The starting design was an antibody Fv set against a patch of loops on a TonB family protein from Taibaiella. All structures and outcomes described here were computed, so every statement about binding is a prediction from a modeled interface, not a measurement.

Target sequence, possibly one domain of the protein: MKRILLFLLLTGTCYAAPAQQATSAVQREVLTTAEQMPEFPGGNAALYKFLKKNIKYPKKARREKTEGKLVVRFVVEPDGSLSNPVVVDKVGNGCEEELLRVIRKMPRWNPGREQGAFVAVYYTLPISFSF

Starting design: VH: EVKLHQSGAELVNPGASVKISCKAPGYDFTMYAIEWVKQRPGHGLEWIGEIAPLTGRTNYNEKFKDKATFTADTSSNTAYMQLSSLTSDDSAVYYCAKGLFHYWGQGTTVTVSS VL: DIELTQSPSSMYASLGERVTITCKASQDINKHLNWFQQKPGKSPKTLIYHSTKLMDGVPSRFSGSGSGQDYSLIISSLEFEDMGIYYCLQNKKKPYTFGGGTKLELK

With residues numbered sequentially along each chain, rather than by an antibody scheme, heavy Glu35 and Glu50 formed salt bridges with target Arg113. Heavy Ala33 and Ala52 lay against target Phe118, whose backbone hydrogen-bonded to that of heavy Met31. Heavy Tyr32, Leu100 and His102 covered the target's Gln115 to Ala117 stretch, helped by light Tyr49. Light His32, His50 and Asn91 met another target loop, carrying Glu35 and Gln36.

Each variant was compared with the parent sequence, meaning the best design so far. The first carried heavy G99Y, replacing a CDR-H3 glycine that only grazed target Gln115 and Gly116. Predicted affinity fell sharply, and the change was dropped. The variant could not be placed reliably on the target, so its contacts were unknown. Glycine has no side chain, and a tyrosine ring may simply have had no room so close to the target loop.

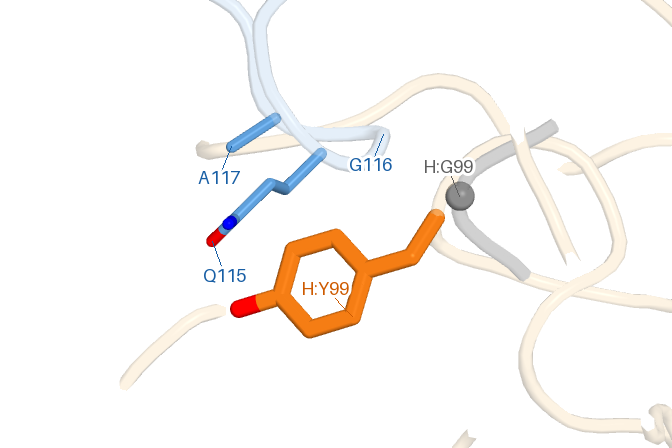
Heavy G99Y is shown with the old residue in gray, the new one in orange, and target Gln115, Gly116 and Ala117 in blue. In every panel, a dashed line is a polar contact in that particular model; the text follows the consensus of the predictions, so the two can differ.

In heavy A52V + L100Q, the alanine being replaced had rested on target Phe118, and the leucine on target Gln36, Arg113 and Gly116. The pair was expected to reduce affinity and was set aside. No dependable model of the complex emerged. Valine might have crowded the phenylalanine, or polar glutamine might have been a poor substitute for leucine's nonpolar surface, but the effects could not be separated.

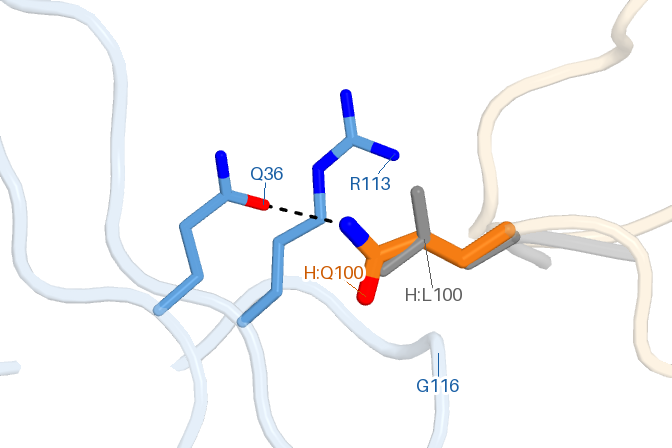
Heavy L100Q is shown with target Gln36, Arg113 and Gly116.

Heavy T30I + R57P altered a threonine that brushed target Phe118 and an arginine in faint contact with target Asn110. This combination was predicted to be harmful, and the parent sequence stood. The binding geometry was uncertain, leaving no contacts to explain the loss. Proline restricts the backbone and could have distorted CDR-H2, though the isoleucine may also have contributed.

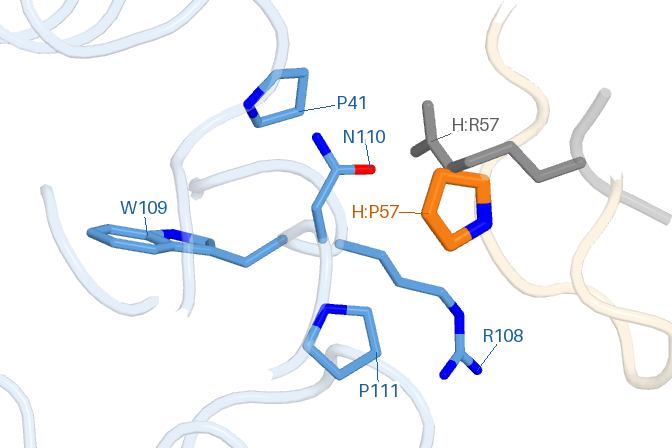
Heavy R57P appears near target Arg108, Trp109, Asn110 and Pro111.

Light K94Y replaced a CDR-L3 lysine whose positive charge sat close to that of target Arg113. Predicted affinity rose, and this variant became the parent sequence. The new tyrosine hydrogen-bonded to Arg113, while light Lys53 gained a salt bridge with target Glu35. The likely benefit was the exchange of a repulsion for a favorable polar contact, at an arginine the heavy chain already held.

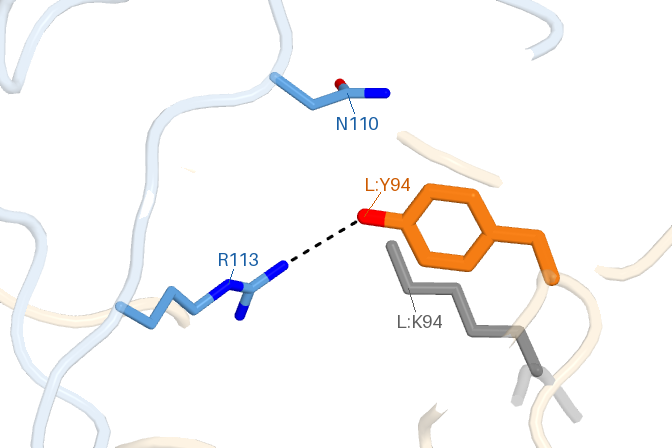
Light K94Y is drawn beside target Asn110 and Arg113.

Heavy G99Y was then tried on the new parent sequence, where the glycine lightly touched target Gly116. The change was expected to reduce affinity greatly and was not kept. Once more the complex had no trustworthy arrangement, suggesting that the improved light chain could not offset a bulky residue here.

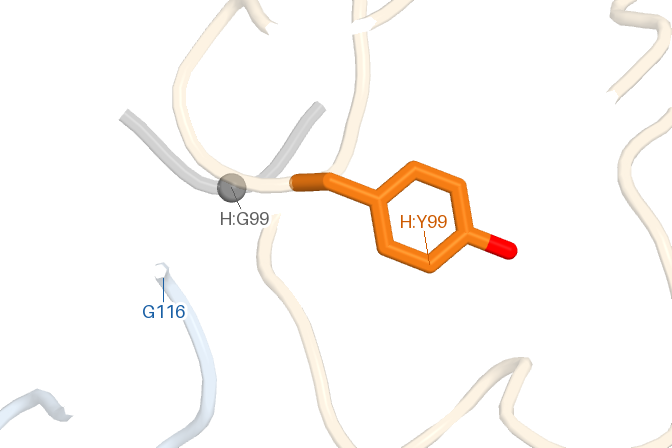
Heavy G99Y is seen next to target Gly116.

The next variant, heavy E50R + G99Y, changed both the glutamate salt-bridged to target Arg113 and the glycine bordering target Gly116. Predicted affinity fell steeply, so the pair was discarded. Its contacts could not be assigned with confidence. An arginine facing Arg113 would plausibly turn attraction into repulsion, but G99Y had been very damaging alone, so the cost of the charge reversal remained unknown.

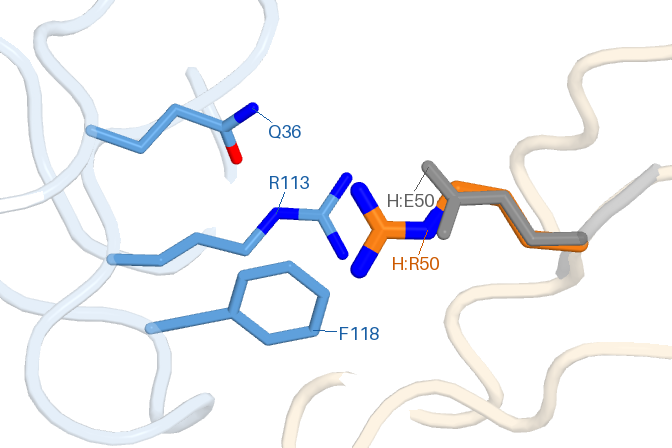
Heavy E50R, laid onto the earlier design's pose, is shown with target Gln36, Arg113 and Phe118.

Heavy G99S put a small polar side chain on the same glycine at the edge of target Gly116. It was predicted to be very harmful, and the glycine stayed. No reliable bound structure was obtained. Since serine fared badly too, the size of tyrosine was probably not the whole explanation. The position may have had no room for any side chain, or the loop may have needed backbone angles that only glycine adopts easily.

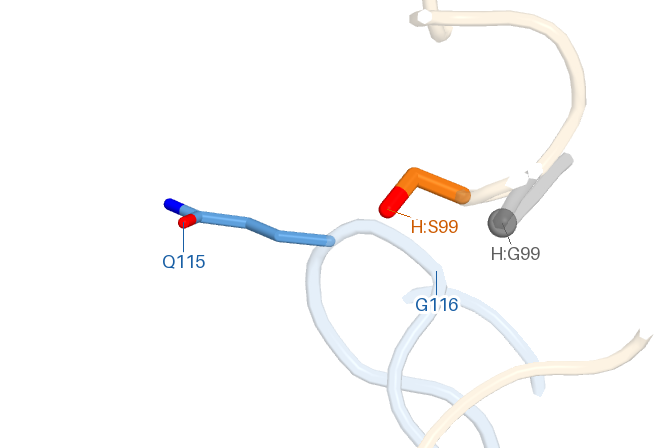
Heavy G99S appears with target Gln115 and Gly116.

In CDR-H1, heavy M31K replaced the methionine whose backbone hydrogen-bonded to the backbone of target Phe118. The change was expected to enhance affinity and joined the parent sequence. Lysine kept the same bond, so the contacts did not explain the gain. One possibility was that a charged side chain suited the local surroundings better than a nonpolar one.

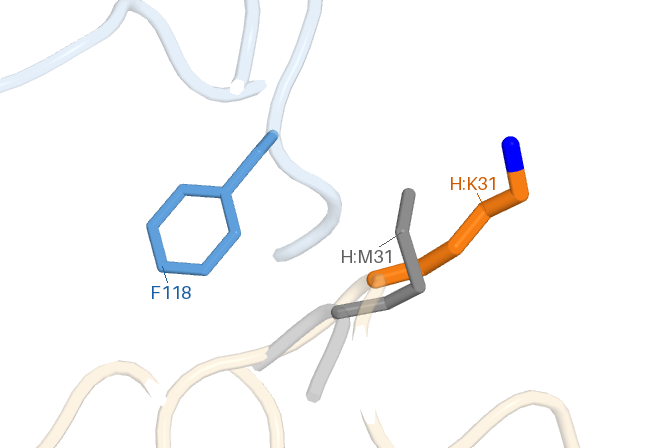
Heavy M31K is shown alongside target Phe118.

Light N91H + K92N changed neighbors in CDR-L3. The asparagine had bonded through its backbone to target Gln36, while the lysine had no lasting contact with the target. Predicted affinity stayed about level, and neither change was adopted. Light His91 kept the backbone bond and added another hydrogen bond to Gln36, and light Asn92 remained unengaged. However, light Tyr96 lost its own bond to Gln36, so the glutamine may merely have traded partners.

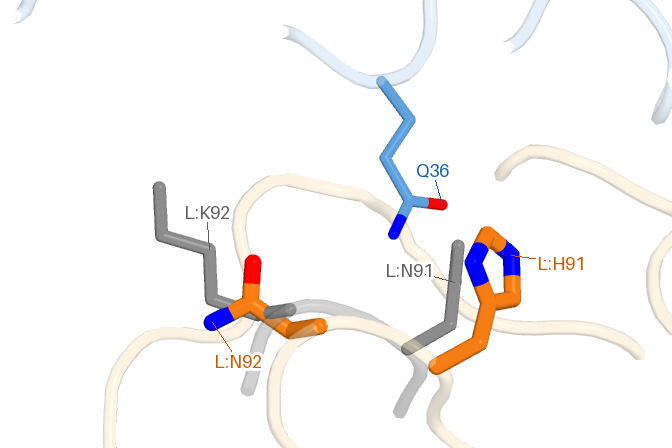
Light N91H + K92N is drawn with target Gln36.

Heavy K31E + L100P reversed the charge of the residue bonded to the backbone of target Phe118 and replaced the leucine lying against target Arg113 and Gly116. A large fall in predicted affinity ruled the pair out. Heavy Glu31 retained the backbone bond, but heavy Pro100 lay against Gln115 and Gly116 and no longer covered Arg113. Heavy Ala33 also lost its contact with Phe118, and light Asn91 its bond to target Gln36. Proline may have reshaped CDR-H3 and shifted the interface, although the new negative charge could have shared the blame.

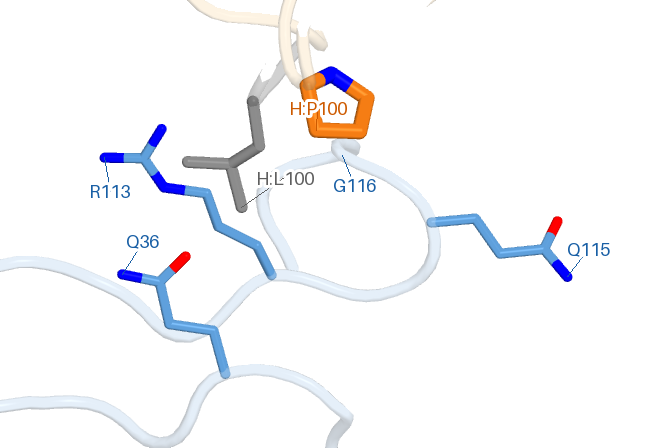
Heavy L100P is shown among target Gln36, Arg113, Gln115 and Gly116.

Light Y49L exchanged a framework tyrosine that, in this parent sequence, only skimmed target Glu35 and Gln115. The change was predicted to be harmless but offered no advantage, so the tyrosine was retained. Leucine made no persistent contact. Elsewhere, heavy His102 gained a hydrogen bond to the backbone of target Gln115, and heavy Ala33 came away from target Phe118, adjustments that may have roughly balanced.

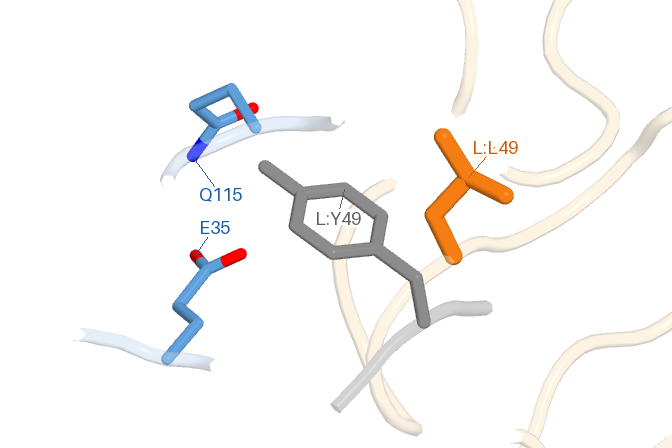
Light Y49L appears beside target Glu35 and Gln115.

Heavy F101L altered a CDR-H3 phenylalanine that had no consistent contact with the target. Predicted affinity hardly moved, and the parent sequence was left alone. Leucine did not engage the target either, and it presumably filled the ring's nonpolar role within the antibody well enough.

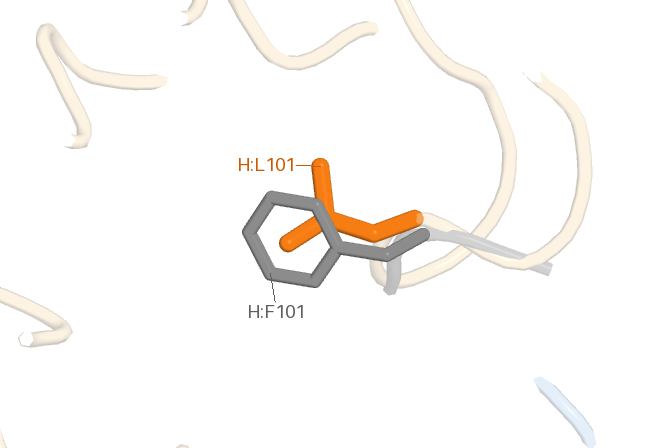
Heavy F101L is shown with no target residue close enough to draw.

Heavy Y32D replaced the tyrosine lying across target Gly116 and Ala117. This was predicted to be severely harmful and was rejected. Aspartate made only glancing contact with Gly116, Ala117 and Phe118, and heavy Ala33 lost its packing against Phe118, although light Tyr94 gained contact with target Asn110. Glycine and alanine leave the target backbone exposed, and a broad ring probably covered that surface far better than a short, charged group that prefers water.

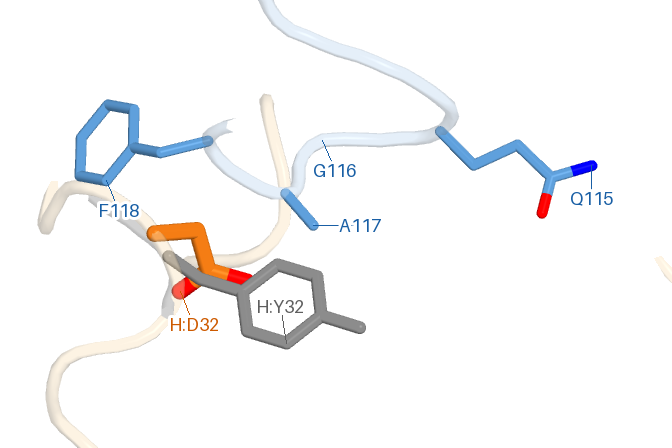
Heavy Y32D is drawn with target Gln115, Gly116, Ala117 and Phe118.

Heavy E50Q + G99A neutralized a salt-bridge partner of target Arg113 and added a methyl group to the glycine next to target Gly116. Together they were expected to reduce affinity substantially, and neither was carried forward. The variant's placement was too uncertain to read contacts from. The result fitted the pattern of the other glycine replacements, though weaker attraction to Arg113 may have added to it.

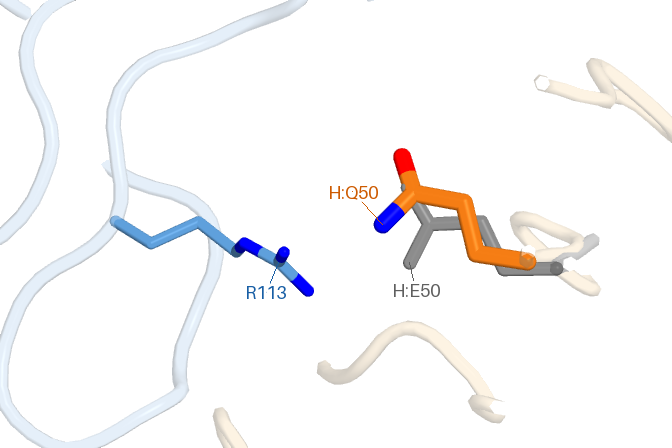
Heavy E50Q is seen with target Arg113.

Heavy R57H + light H32N involved both chains. In the parent sequence, the arginine hydrogen-bonded to target Asn110, and the histidine to the backbone of target Glu35. The pair was predicted to be helpful, and both changes entered the parent sequence. Yet neither bond survived: heavy His57 only brushed Asn110, and light Asn32 only grazed Glu35 and Gln36. The contacts did not account for the improvement, and neither change could be credited alone.

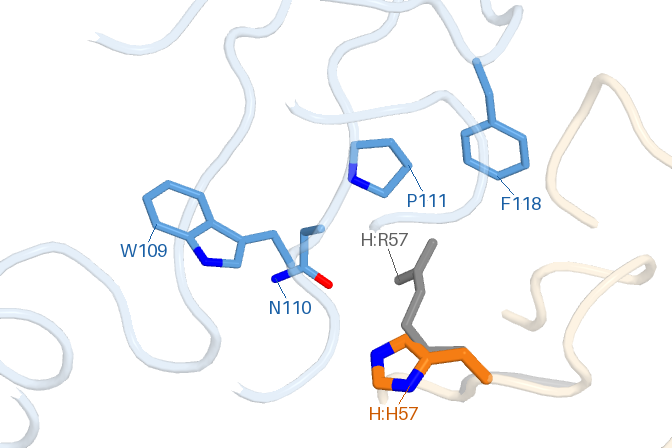
Heavy R57H is shown near target Trp109, Asn110, Pro111 and Phe118.

Light Y94P replaced the tyrosine hydrogen-bonded to target Arg113. Predicted affinity fell, so the tyrosine stayed. Proline had no stable contact with the target, and heavy Asn59 lost a hydrogen bond to target Asn110. Because proline is also uncharged, tyrosine's value probably went beyond removing the original lysine's charge, though proline might also have bent the loop unfavorably.

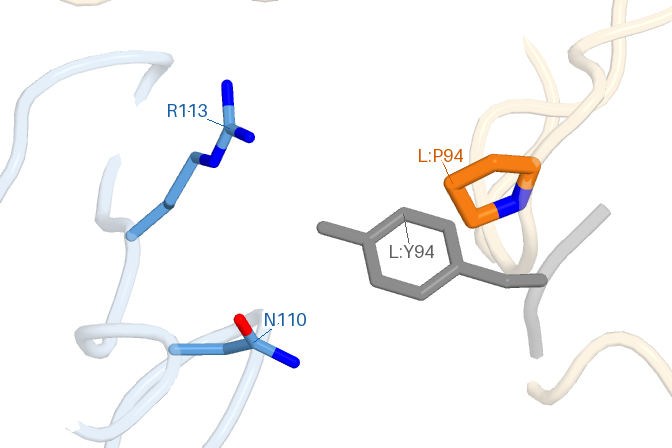
Light Y94P appears with target Asn110 and Arg113.

Light K92N, this time alone, changed a lysine that made no sustained contact with the target. It was predicted to be harmless, with no clear gain, and was not adopted. Asparagine likewise found no target partner, which suggested that this side chain mattered little to the interface.

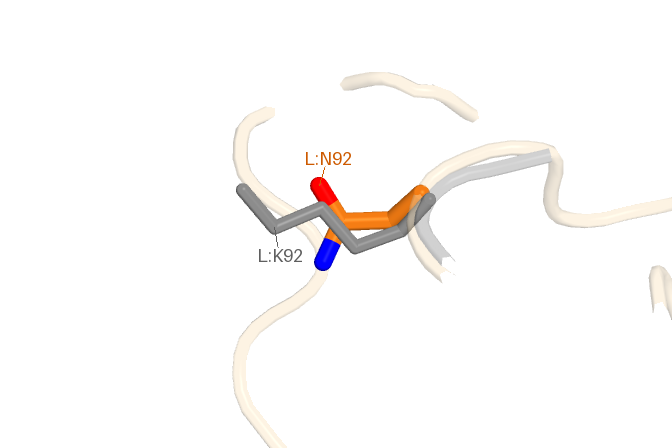
Light K92N is shown without target residues, none being near enough to draw.

The best design overall carried heavy M31K + R57H and light H32N + K94Y. Its predicted affinity was far above that of the starting design, and its interface was modeled with confidence.

Final design: VH: EVKLHQSGAELVNPGASVKISCKAPGYDFTKYAIEWVKQRPGHGLEWIGEIAPLTGHTNYNEKFKDKATFTADTSSNTAYMQLSSLTSDDSAVYYCAKGLFHYWGQGTTVTVSS VL: DIELTQSPSSMYASLGERVTITCKASQDINKNLNWFQQKPGKSPKTLIYHSTKLMDGVPSRFSGSGSGQDYSLIISSLEFEDMGIYYCLQNKKYPYTFGGGTKLELK

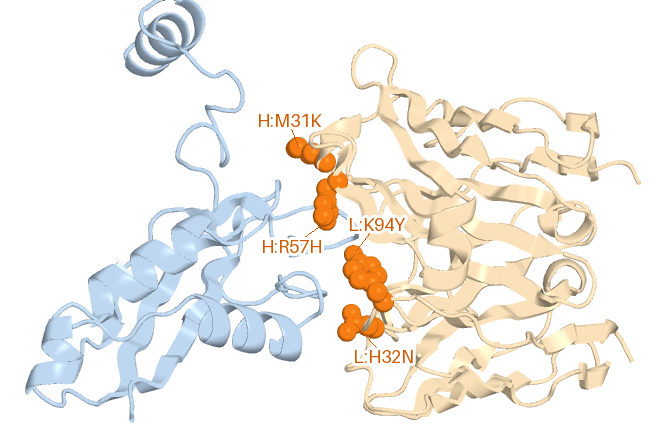
The whole final complex is shown with the target in pale blue, the binder in pale orange, and side chains that differ from the start as orange spheres.

Taken together, the predictions favored a binder that surrounded target Arg113 with complementary chemistry: acidic side chains at heavy 35 and 50, nonpolar leucine at heavy 100, and a hydrogen-bonding tyrosine rather than a positive charge at light 94. Along target Gln115 to Phe118, they favored a close fit, with glycine at heavy 99 and an aromatic ring at heavy 32. The best design also kept small alanines at heavy 33 and 52 against Phe118, and lysine was preferred to methionine at heavy 31, where the backbone made the bond.

Polar contacts completed the modeled interface, linking light Lys53 to target Glu35, light Asn91 and Tyr96 to target Gln36, light Tyr49 to target Gln115, and heavy Asn59 to target Asn110. Heavy His57 and light Asn32 were favored as a pair, while light 49, 91 and 92 and heavy 101 tolerated the changes tried. The predictions argued most clearly against adding a side chain at heavy 99, placing aspartate at heavy 32, or giving up the tyrosine at light 94. More tentatively, since these changes came only in pairs, they discouraged removing the charge at heavy 50, enlarging heavy 52, replacing the leucine at heavy 100, or putting proline at heavy 57.